User: The target is 3-deoxy-manno-octulosonate cytidylyltransferase from the Bacteroidota/Chlorobiota group. Where does this 66-residue minibinder sit on it?

Target: MNILAIIPSRYASTRFPGKPLVMINGKTMIRNVYERVSKIVDNVIIATDDYRIENEAKSFNANYVMTSTEHKSGTDRCAEALLIYEKQTNKKFDAVINIQGDEPFIESEHIEKVLNVIKQKQTQIASLVKEINNNEDVFNPDKPKVIINKNNNAIYFSRSPIPYIRDTKKEEWHLKNKFFKHIGIYAYKSNILLEITKLQQSILEKAESLEQNRWIENGYTITIDYTKRESLSIDTEEDLKKALNF

Starting binder: SDEEASRFFNELLRKAKKGSSSAIFILKLLYVRLKRKGRLTEENRKKFLAFVKKNDFEEKLKKFEQ

Structure prediction before any mutation:
């Protein structure tokens, strides 16, 4: 199976402009991510719309593609980057893994598990969950909860606590039932990536502000694996911004 | 302010001592930035270097330095 890792990266984010170019231990954040992913995936590209990130990619001989400035999501940028790179190299890729260029703490285990899931013949889209071990996370709207069926496919993602635990104090819900939070990393079969990026924004996606609900609402499956390793918290991003402002 | 920077540095150091990988990473970033700007106190420099020496971060640091 030929897998392409795509690192969508843009300079102009509302929360943190220029974040991919921040120096970390003598290398930019995007370079650290690219080099880390390259140890796991043979084919890696940076997908950007900004010449500053392009120049950085050139400086360390990274593979990259220039994509439209009009993309509203990293998923859309990944779909365009796949088509451009396949045309440029005359290579075909069976699957794409989407790696955020501004995630310096991404776990190699998360990448490896998602890759293992997408290699399964029936898998359309792969992602991860982690079991919630505290009551605060069950009710935290910034940590989407996931209901998973017996075939390890996601049923639904919600910022609300799901499932509801009847006749139990909310403080005790995590003790009476297993709850899972989403780890926001994805891989896609290449044809599925191209299909899902043509879908219109959906009602459940808008209500939850969760892009993946568009895919489920349109009948696509997201196959889930489990991890015990945490992803970055929102406090970590704020601490990073604060450190960079000194 | 330099006082605000020192408070934040010590907050990150406390989180790092508890094993937070992200706090260790951000603390190193802040250390380098403050040192370059001449805003790193000698006390905080000594605290950081002692922390690195005693806690053997070599494996975790390699993940970020590569």

Expert: Mainly against the target's C-terminal stretch. Binder Phe8, Ile26, Leu29 and Leu30 cover a surface that includes target Leu240, Ala243, Leu244 and Phe246, while binder Lys15 forms a salt bridge with target Asp239. All structures and effects of swaps here are computed predictions, not measurements.

User: What does the binder swap Leu34→Val do? The leucine only grazes target Phe246.

Expert: It is predicted to weaken binding, and the mutant cannot be placed reliably. Valine's branched side chain may suit helix 2 less well.

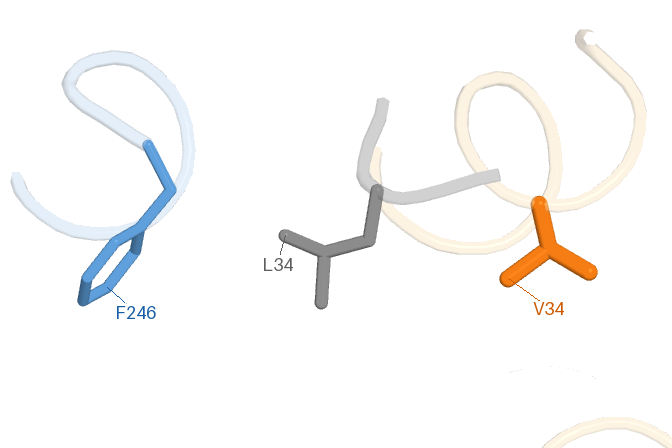
Leu34→Val overlaid on the earlier pose near target Phe246, with the old side chain gray, the new one orange and target residues blue. Only one of the repeated predictions is pictured each time, with dashes for its possible hydrogen bonds; the description keeps to bonds found in a majority of the models.

User: And Glu65→Ser, in helix 4, where the glutamate has no lasting target contact?

Expert: Predicted binding is essentially unchanged. Serine makes no steady contact either, and the starting design stays.

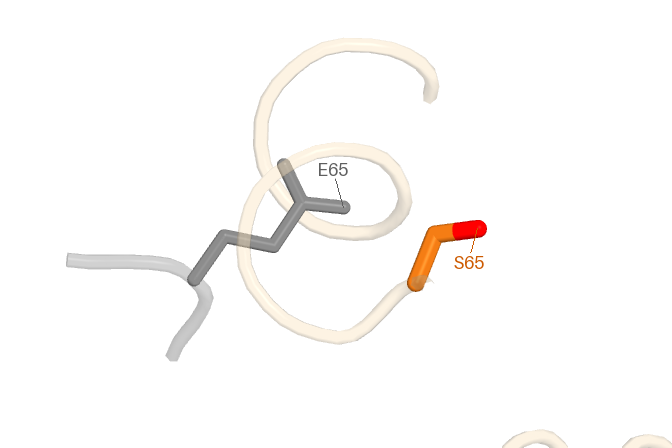
Glu65→Ser, with the old binder overlaid on the new pose and no target residue close enough to draw.

User: Binder Arg39, in a loop, brushes target Phe246. What about Arg39→Thr?

Expert: This mutant ranks worse, and its placement is uncertain. So slight a contact does not explain the loss.

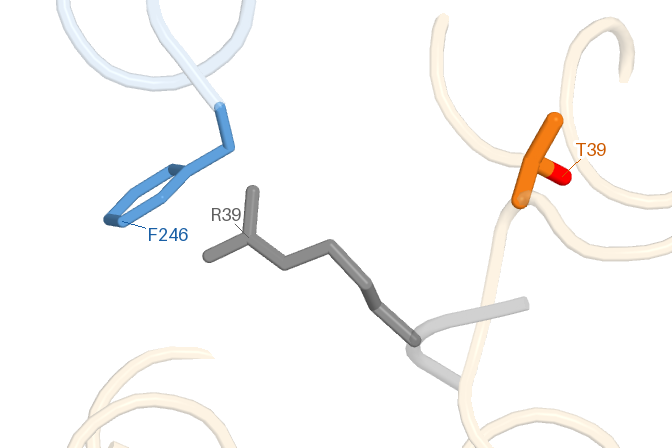
Arg39→Thr overlaid on the earlier pose, with target Phe246.

User: How about Glu4→Trp/Phe64→Pro? Glu4, in helix 1, rests on target Phe246, while Phe64, in helix 4, has no steady partner.

Expert: The predicted effect is negative, and no dependable pose emerges. Proline may disrupt the helix, or tryptophan may be too bulky, but the swaps cannot be judged separately.

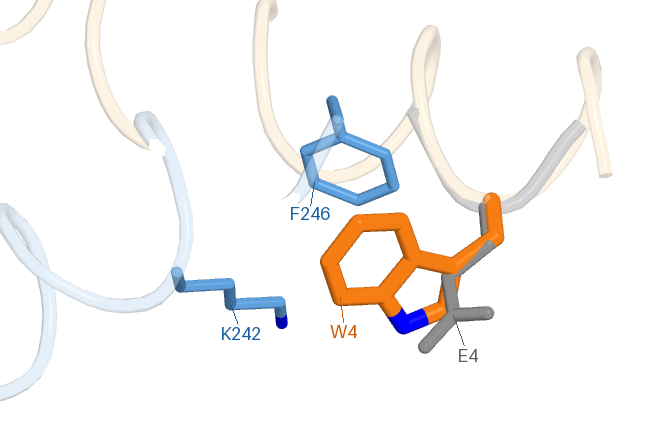
Glu4→Trp overlaid on the earlier pose, with target Lys242 and Phe246.

User: Binder Leu12, in helix 1, lies against target Asp239. What happens with Leu12→Asn?

Expert: It ranks about the same, though the pose is too uncertain to assign contacts. The starting sequence remains the best design so far.

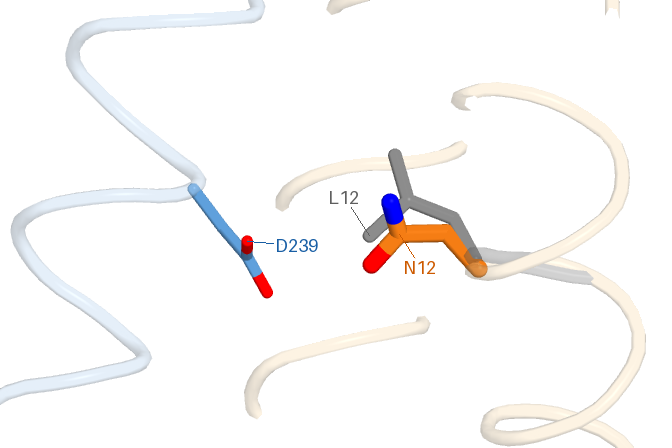
Leu12→Asn overlaid on the earlier pose, with target Asp239.

User: What about Ser21→Thr/Lys60→Thr, in helices 2 and 4? Neither original residue consistently touches the target.

Expert: The pair is predicted to strengthen binding and gives the best design so far. Thr21 rests against target Leu232, and Thr60 hydrogen-bonds to target Glu107. Binder Ser22 gains a hydrogen bond to the backbone of target Asp235, although binder Lys63 now sits near the like-charged target Arg36. Threonine offers both a methyl for packing and a hydroxyl for bonding, which may suit these spots, but neither swap can take the credit alone.

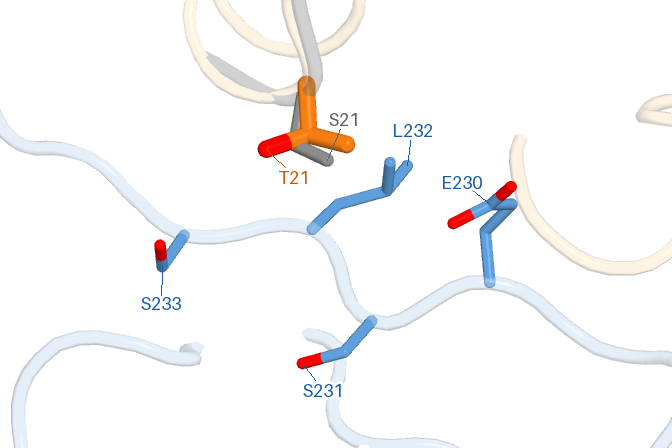
Ser21→Thr, with the old binder overlaid on the new pose beside target Glu230, Ser231, Leu232 and Ser233.

User: From that design, what does Arg33→Glu do? This helix 2 arginine leans on target Leu244 and hydrogen-bonds to the target backbone at Ala243, Leu244 and Phe246.

Expert: The predicted effect is neutral, so arginine stays. Glu33 bonds to the backbone of target Asn25 instead. Among other shifts, binder Phe25 gains target Leu232 and binder Lys28 gains target Phe105, while the hydrogen bonds to target Asp235 and Glu107 disappear. Gains and losses plausibly cancel.

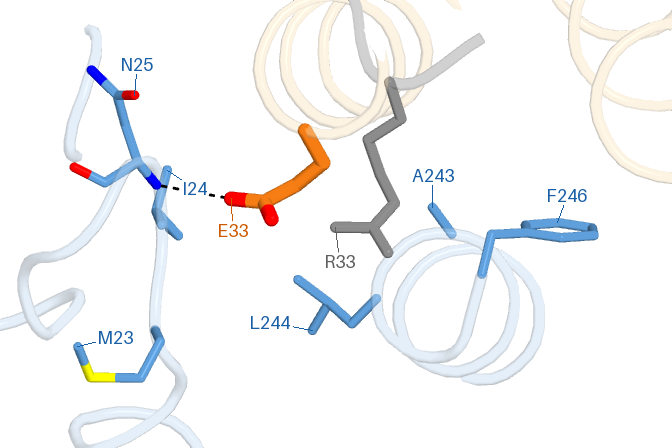
Arg33→Glu, with target Asn25, Ala243, Leu244 and Phe246.

User: And Lys63→Leu? This helix 4 lysine forms a salt bridge with target Glu107 and lies against target Arg36.

Expert: The mutant is a better predicted binder and is carried forward. Leu63 meets target Phe105, and its backbone hydrogen-bonds to target Asn25. Binder Val32 and Arg36 also reach that asparagine, and binder Leu29 gains target Ile24, though binder Thr60 loses its hydrogen bond. Relieving charge repulsion and covering an aromatic ring probably outweigh the lost salt bridge.

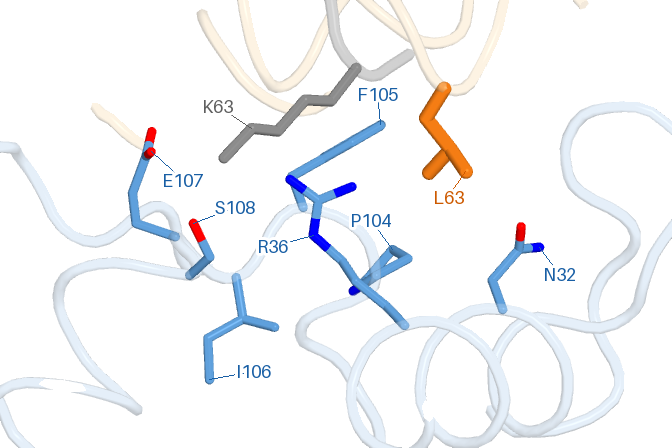
Lys63→Leu, with target Arg36, Phe105 and Glu107.

User: What of Leu12→Lys/Leu29→Tyr? Leu12 now only skims target Asp239, and Leu29, in helix 2, sits against target Ile24, Ala243 and Leu244.

Expert: Together they are predicted to impair binding severely. Lys12 forms a salt bridge with target Asp239, but binder Lys15 loses its own. Tyr29 keeps the leucine's partners and adds target Leu240, while binder Glu4 loses target Phe246 and binder Ser22 loses its bond to target Asp235. The larger ring may displace the binder, or the lysines may compete for one carboxylate; either swap could be responsible.

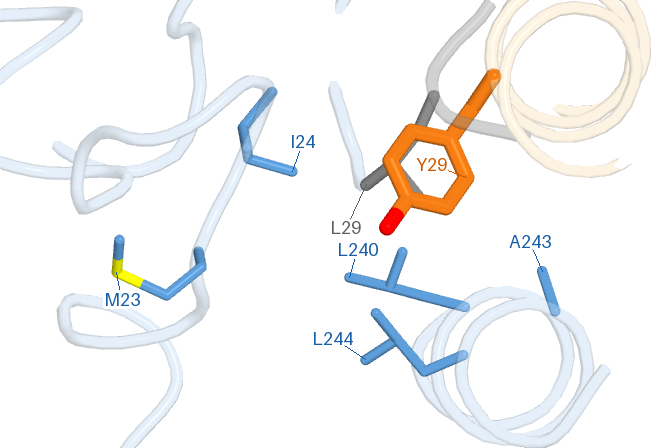
Leu29→Tyr, with target Ile24, Leu240, Ala243 and Leu244.

User: Binder Phe64 now contacts target Ile24, Asn25 and Phe105. How does Phe64→Tyr fare?

Expert: It ranks worse. Tyr64 retains only Phe105. Binder Arg36 and Leu63 lose their hydrogen bonds to target Asn25, and binder Lys28 leaves target Leu232, although binder Thr60 regains target Glu107. The added hydroxyl may fit poorly on this largely nonpolar patch.

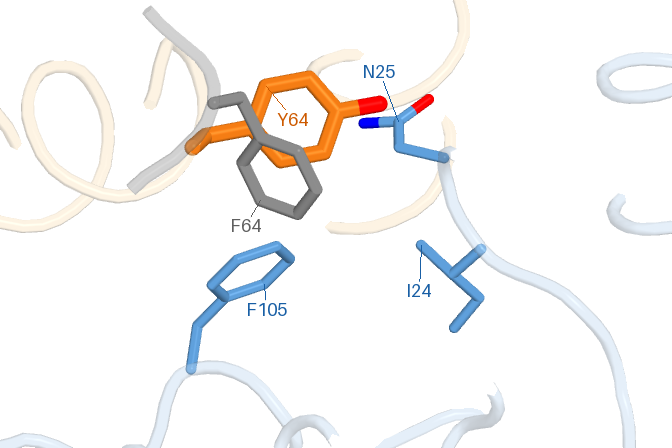
Phe64→Tyr, with target Ile24, Asn25 and Phe105.

User: What about Lys28→Met, in helix 2? The lysine lies along target Phe105 and Leu232.

Expert: The predicted effect is positive, making this the best design so far. Met28 itself holds no steady target contact. Binder Leu29 gains target Phe105, binder Glu59 meets target Arg229, and binder Thr60 bonds to target Glu107. Meanwhile, binder Ser22, Leu29 and Val32 lose interactions with target Thr236, Leu244 and Asn25, respectively. Removing a charge beside nonpolar residues may help, but the contacts give no clear explanation.

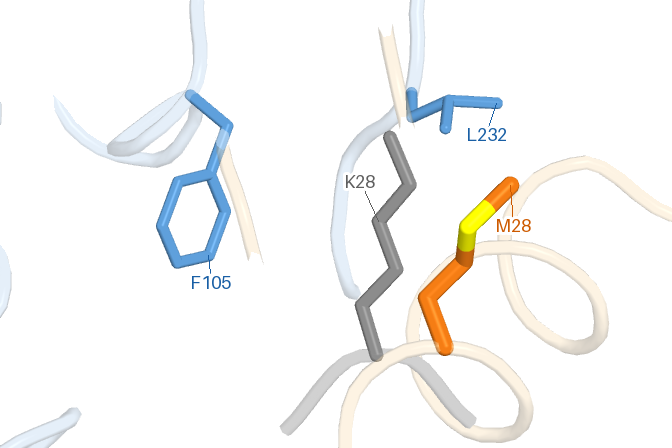
Lys28→Met, with target Phe105 and Leu232.

User: Binder Ala5, in helix 1, touches target Phe246. What does Ala5→Tyr do?

Expert: It makes a poorer predicted binder. Tyr5 still touches Phe246, but binder Glu4 no longer does, while binder Ser22 regains its bond to target Thr236. A large ring may crowd the target's terminus.

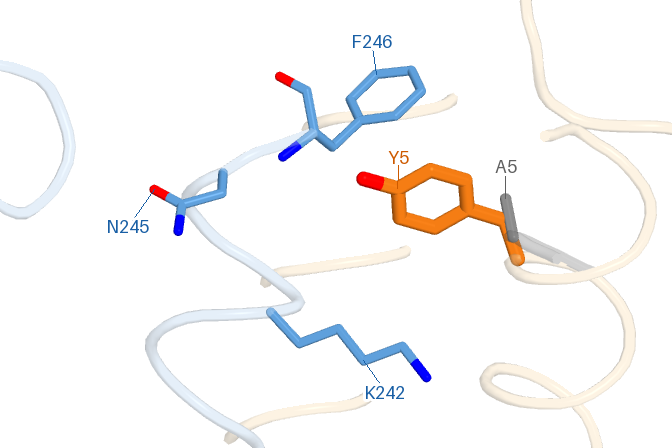
Ala5→Tyr, with target Lys242, Asn245 and Phe246.

User: And Phe25→Ala? This helix 2 ring contacts target Pro104, Phe105, Leu232, Ser233 and Ile234.

Expert: The swap is predicted to improve binding and is kept. Ala25 makes only faint contact with target Leu232, Ser233 and Ile234. Binder Ser22 bonds to target Thr236, and binder Leu12 settles on target Asp239, although binder Glu11 also nears that like charge. The ring may have propped the surfaces apart, so that trimming it lets its neighbours seat better.

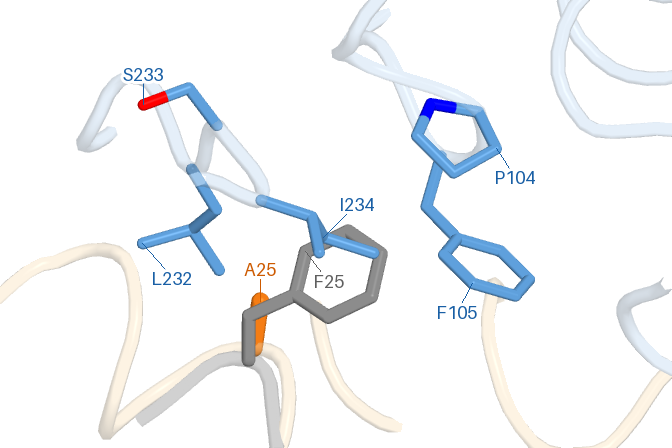
Phe25→Ala, with target Pro104, Phe105, Leu232, Ser233 and Ile234.

User: What about Ala5→Val, with the alanine still against target Phe246?

Expert: Predicted binding hardly moves, so alanine stays. Val5 keeps that contact, while binder Glu4 loses it. Binder Ala25 settles on target Ile234, and binder Glu11 moves away from target Asp239. The position seems to tolerate a modest increase in size.

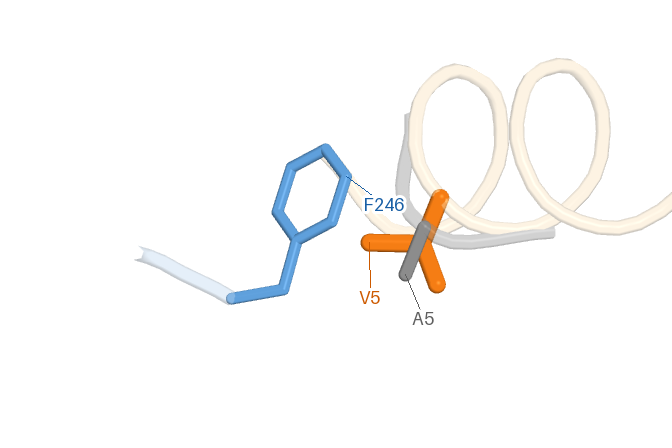
Ala5→Val, with target Phe246.

User: Binder Phe8, in helix 1, nestles against target Asp239, Lys242, Ala243 and Phe246. What happens with Phe8→Tyr?

Expert: It is predicted to weaken binding. Tyr8 hydrogen-bonds to the side chain and backbone of target Asp239 and keeps the other partners, while binder Glu11 leaves that aspartate. These contacts look favorable and do not explain the result, though stripping water from the hydroxyl and carboxylate may cost more than the bonds return.

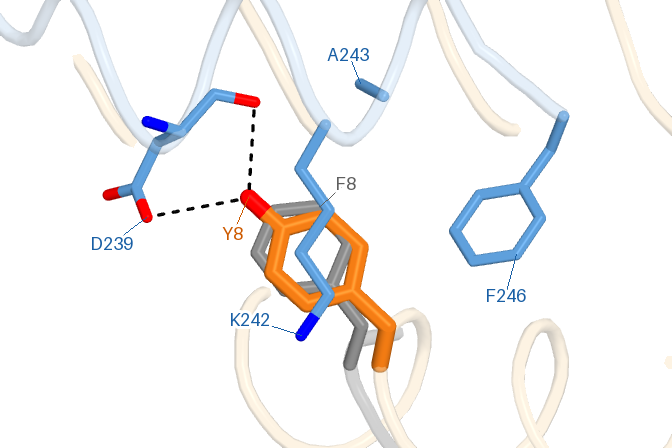
Phe8→Tyr, with target Asp239, Lys242, Ala243 and Phe246.

User: Which design is best overall?

Expert: The one carrying Ser21→Thr/Phe25→Ala/Lys28→Met/Lys60→Thr/Lys63→Leu. It ranks far better than the start, and its interface is predicted with confidence.

Final binder: SDEEASRFFNELLRKAKKGSTSAIAILMLLYVRLKRKGRLTEENRKKFLAFVKKNDFEETLKLFEQ

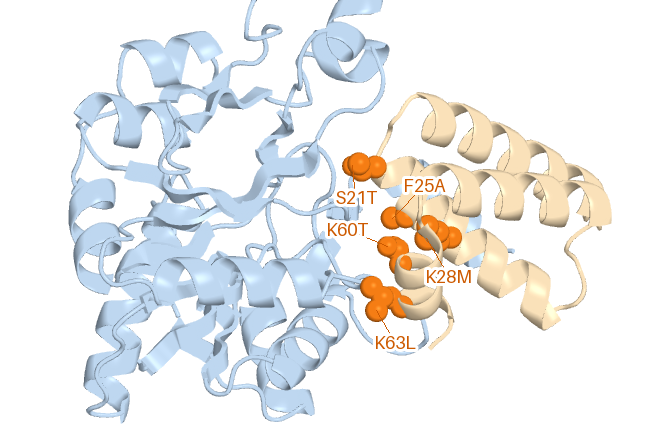
The whole final complex, with the target pale blue, the binder pale orange and side chains that differ from the start as orange spheres.

User: What does this target want from a binder?

Expert: The predictions favor nonpolar cover on two patches. Binder Phe8, Ile26 and Leu30 cover the target's C-terminal stretch, while binder Thr21, Ile24, Leu29, Leu63 and Phe64 cover target Phe105 and Leu232. Polar links surround them: binder Lys15 to target Asp239, binder Ser22 to target Asp235 and Thr236, and binder Thr60 to target Glu107. Binder Arg33 and Lys37 reach the target's terminal backbone, although glutamate at 33 ranks similarly.

On the binder, the predictions also favor small residues at 5 and 25, uncharged nonpolar ones over lysine at 28 and 63, and keeping Leu34 and Arg39. They disfavor tyrosine at 5, 8 and 64, along with the pairs Glu4→Trp/Phe64→Pro and especially Leu12→Lys/Leu29→Tyr. Overall fit appears to matter more than how much any one side chain touches.